# Reshaping a minibinder for HCH1

Our target is the Hsp90 co-chaperone HCH1 from Saccharomyces cerevisiae.

Target sequence: MVVLNPNNWHWVDKNTLPWSKDYLNGKLTSLSTVSSDGKSKIELTQVSSITGDSNVSQRKGKPICYFDLQLSMNVKVTNLDTNKDDEDDDGILADGKLEIPEFMHDESDIPILSQGFDAFDGLVRSEFVPKVVETLLKYQDDLIKEHSKDIQV

Starting binder: NNINLSRREYKLLYFIFQRMLHYLLDLVEEGGPEYEIQAYYDEFMRQAKDPDVRAVLLDVFYAAEEEFKDNPDDYIEYMTTRRAISLVRAVQ

Every structure and binding effect here is inferred by computation, not observed in an experiment.

## 1. Q18→V + R19→Y + L25→D

We begin on the binder's first helix. Q18 touches target I64, R19 forms a salt bridge with target D13, and L25 leans on target R59. Provided these changes are present, the binder's predicted hold loosens sharply. No reliable bound structure emerges, so we cannot assign blame. The starting design remains our incumbent.

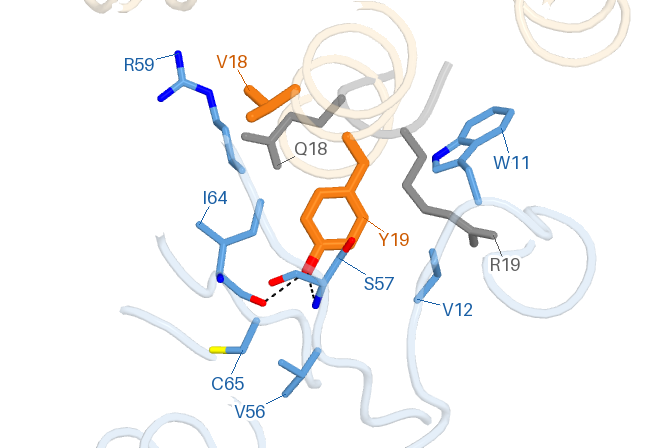
Binder changes R19→Y + Q18→V, old side chains gray and new ones orange, with target residues including W11, R59 and I64 in blue. Only one of the repeated predictions is pictured each time, with dashes for its possible hydrogen bonds; the text goes by what most predictions agree on, which may be fewer bonds.

## 2. F15→I

Binder F15 nestles among target N55, S57, I64, C65 and Y66. For this binder, F15→I is predicted to be roughly binding-neutral. The binder shifts, and isoleucine meets target W11 and Y66; new contacts around target W9 may offset the losses. We keep F15.

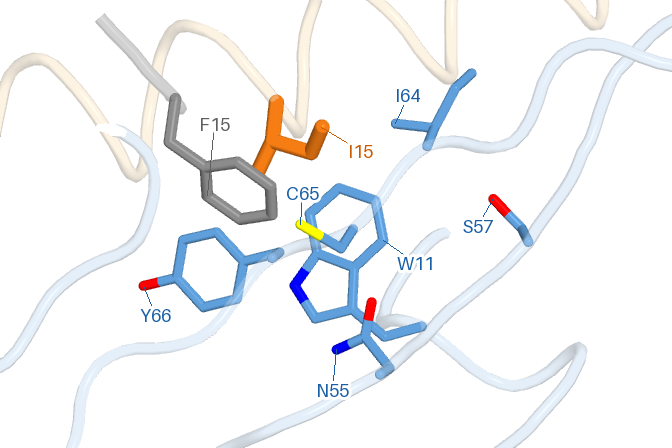
Binder F15→I among target W11, N55, I64 and Y66.

## 3. L12→Y

Binder L12 rests against target Y66. What L12→Y does, basically, is leave modelled binding about as it was. Tyrosine keeps the same partner, suggesting that either side chain supplies enough nonpolar surface. The incumbent stands.

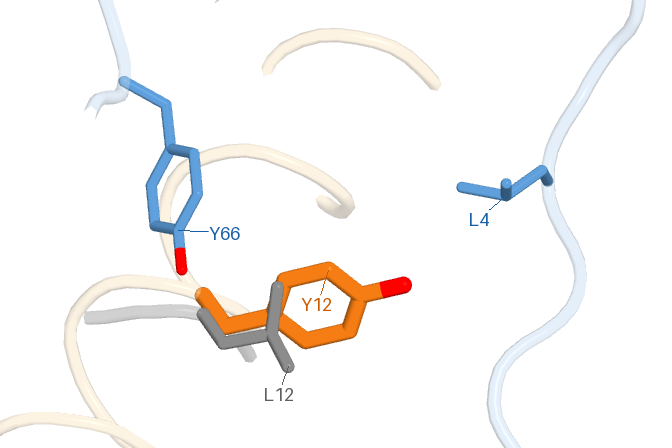
Binder L12→Y beside target L4 and Y66.

## 4. L25→Q + E67→T

Binder L25 lies against target R59, while E67, on the binder's third helix, pairs with target K62. What this pair does to computed binding is weaken it greatly. We get no dependable placement. Lost packing, lost charge pairing or both could be responsible, and we keep neither change.

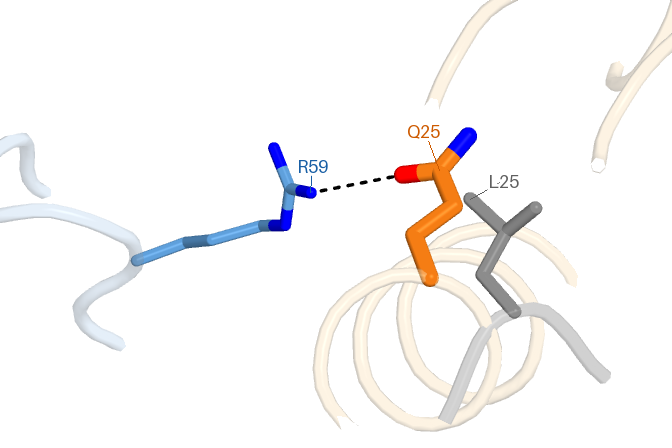
Binder L25→Q beside target R59.

## 5. Q18→L

Now take binder Q18, the neighbor of target I64, on its own. Q18→L appears slightly beneficial to predicted binding, and this mutant becomes the incumbent. Leucine still touches I64 and may suit that nonpolar partner in this particular arrangement. Binder Y23 also gains a hydrogen bond to target N8.

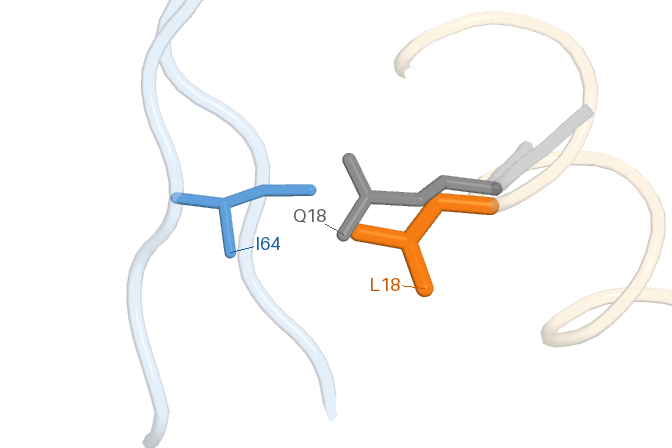
Binder Q18→L beside target I64.

## 6. R7→K + H22→N + Y23→A

Binder R7 pairs with target E102 and E107, binder H22 touches target R59, and binder Y23 meets target N5, N8 and W11. The modelled interaction between the target and this mutant is essentially unaffected. The binder repositions; lysine and asparagine keep their predecessors' partners, while alanine has no lasting contact. Perhaps the tyrosine ring is dispensable. The incumbent stays.

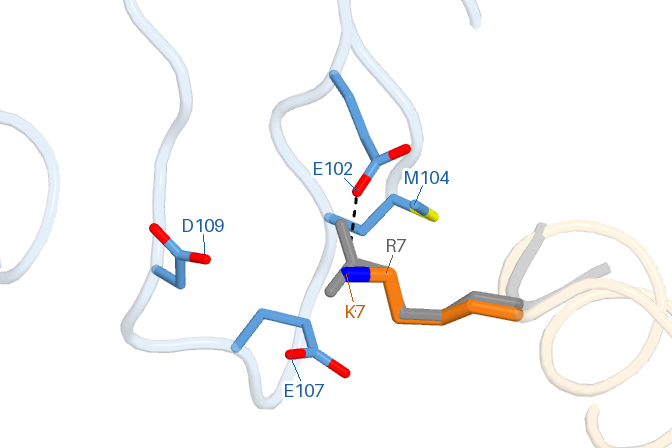
Binder R7→K near target E102, M104 and E107.

## 7. K11→H + R46→W + Q47→V

Binder K11 touches target M104, hydrogen-bonds to the backbone of target H105, and forms a salt bridge with target E107. R46 and Q47, on the binder's second helix, have no regular target partners. With these changes present, the binder's hold is expected to loosen substantially, so we drop them. Histidine hydrogen-bonds to E107 but loses the salt bridge and backbone bond. That is a plausible cause, though the other changes might disturb the binder's fold.

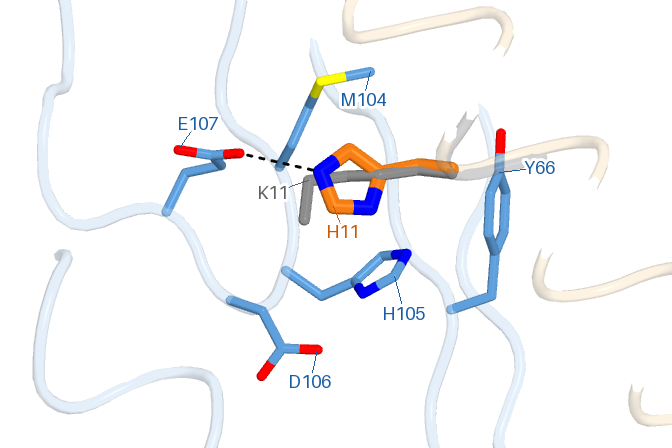
Binder K11→H near target M104, H105 and E107.

## 8. K11→Y

Here only that lysine changes, at its site against target M104, H105 and E107. For this binder, K11→Y severely hinders predicted binding. Tyrosine touches the same residues and hydrogen-bonds to E107, but the salt bridge and backbone bond vanish as the binder shifts. Both replacements suggest that this acidic site needs a flexible, positively charged side chain. We keep K11.

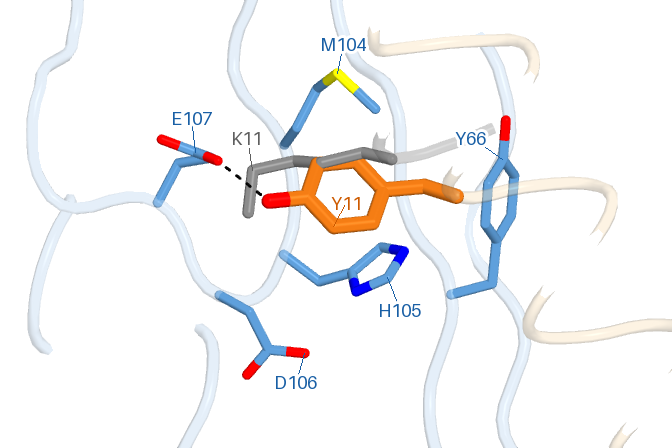
Binder K11→Y near target M104, H105 and E107.

## 9. I16→L + H22→D

Binder I16 has no persistent target contact, and binder H22 rests on target R59. What these changes do, basically, is reduce computed binding. Leucine remains unengaged, while aspartate forms a salt bridge with R59. But the binder moves, pulling its F15 and L18 off target I64, which may cost more than the bridge earns. The incumbent holds.

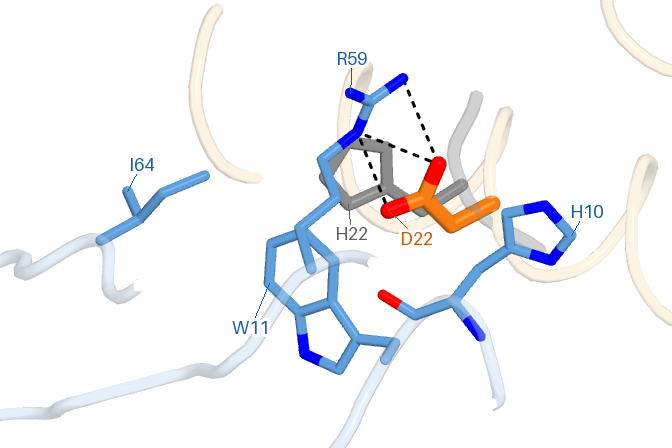
Binder H22→D among target H10, W11, R59 and I64.

## 10. R19→L + Y23→G

Binder R19 pairs with target D13 and touches target W11; binder Y23 contacts target N5, N8 and W11. What the two changes do to predicted binding is strengthen it, giving us a new incumbent. Leucine settles against target W11 and I64, glycine has no stable partner, and binder M20 reaches W11 as the binder shifts. Removing bulk may allow better nonpolar packing, but we cannot credit either change alone.

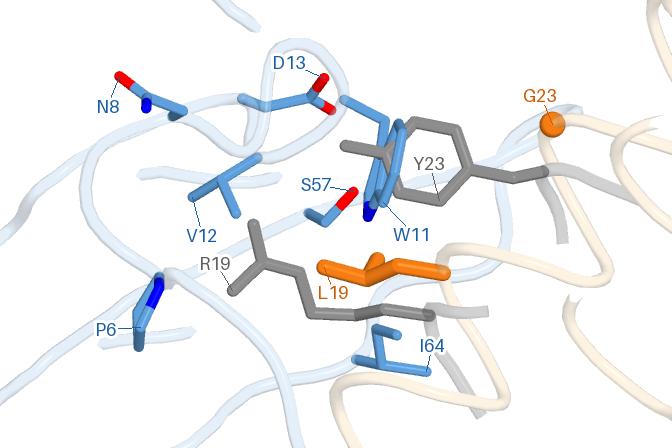
Binder R19→L + Y23→G near target N8, W11, D13 and I64.

## 11. L18→Q

Binder L18 touches target I64, and this mutant restores glutamine there. L18→Q appears beneficial to modelled binding, and we carry it forward. Glutamine keeps the I64 contact, and binder E30 gains a hydrogen bond to target H10. Notice that the preference has reversed, probably because the changes at binder positions 19 and 23 alter how the helix sits.

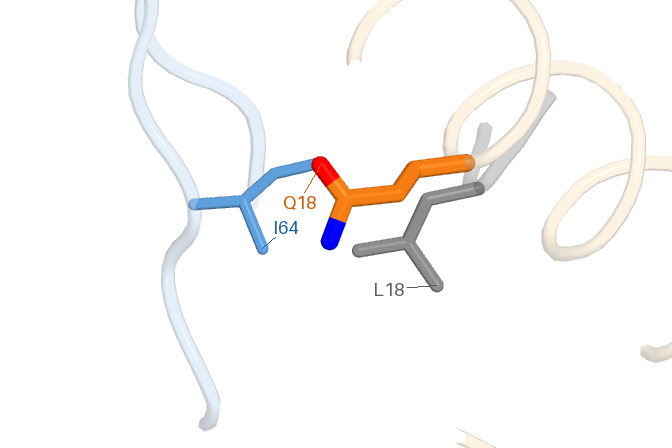
Binder L18→Q beside target I64.

## 12. L19→W + E30→H

Binder L19 now lies against target W11 and D13, while binder E30 hydrogen-bonds to target H10. The predicted interaction between the target and this mutant suffers badly. Tryptophan spreads across more of the target, but histidine loses the H10 bond and binder R7 loses its bridge to target E107. The bulky ring may unseat the helix, though we cannot separate the two effects. We retain the incumbent.

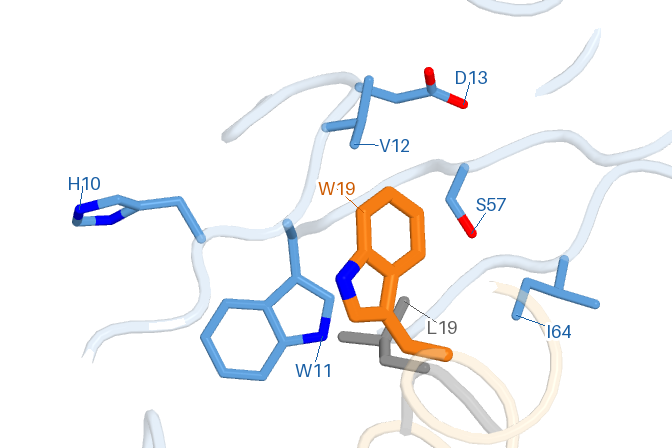
Binder L19→W among target H10, W11, D13 and S57.

## 13. R7→K + H22→N + E77→D

Binder R7 pairs with target E107, and binder H22 touches target R59 and I64. E77, on the binder's fourth helix, bridges to target R59 and K60. Provided all three changes are present, the computed hold tightens slightly, so this becomes the incumbent. Lysine pairs with target E102, asparagine touches R59, and aspartate keeps both bridges. Binder L19 regains target I64, hinting at a snugger fit that we cannot trace to one change.

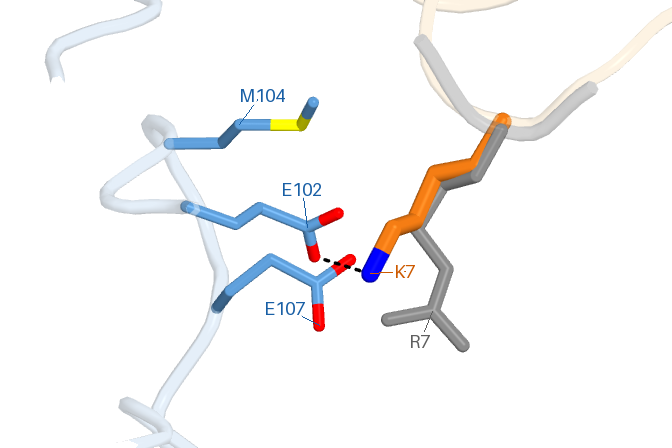
Binder R7→K beside target E102, M104 and E107.

## 14. L25→Y

Binder L25 still lies along target R59. For this binder, L25→Y slightly hinders predicted binding, and we keep leucine. Tyrosine also touches R59, while contacts rearrange near the target's N-terminus. They offer no clear explanation for the small loss.

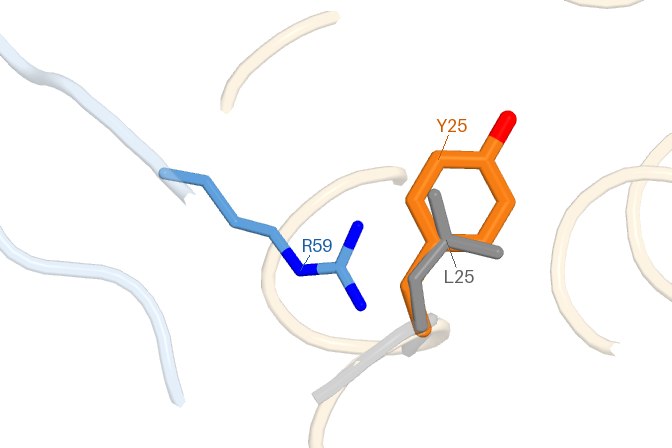
Binder L25→Y beside target R59.

## What HCH1 asks of a binder

Our best design is mutant 13, predicted to bind far better than the start. It carries R7→K + R19→L + H22→N + Y23→G + E77→D.

Final sequence: NNINLSKREYKLLYFIFQLMLNGLLDLVEEGGPEYEIQAYYDEFMRQAKDPDVRAVLLDVFYAAEEEFKDNPDDYIDYMTTRRAISLVRAVQ

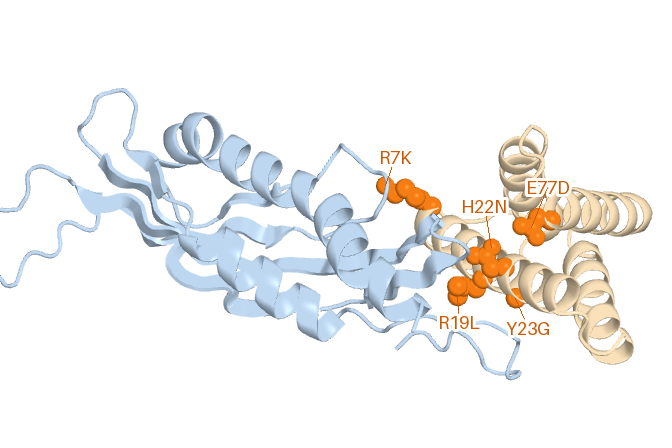
The final complex, with the target pale blue, the binder pale orange, and side chains that differ from the start as orange spheres.

So the predictions favor one main helix with three kinds of chemistry. At its beginning, they favor positive charge at binder positions 7, 8 and 11, facing target E102, D68 and E107 respectively. Lysine at 11 has the clearest support.

In the middle, they favor nonpolar side chains at binder positions 12, 15, 19 and 20, covering target Y66, I64 and W11. Positions 12 and 15 tolerate some variation, leucine at 19 works alongside glycine at 23, and in that setting position 18 prefers glutamine.

At the far end, the favored design places binder L25 against target R59 and surrounds target R59, K60 and K62 with acidic residues: binder D26 and E29, supported from outside that helix by E67, D74 and D77.

The predictions argue against tyrosine at binder position 11. Less certainly, since these come with other changes, they disfavor histidine there, aromatic rings at 19, aspartate at 22, and aspartate or glutamine at 25.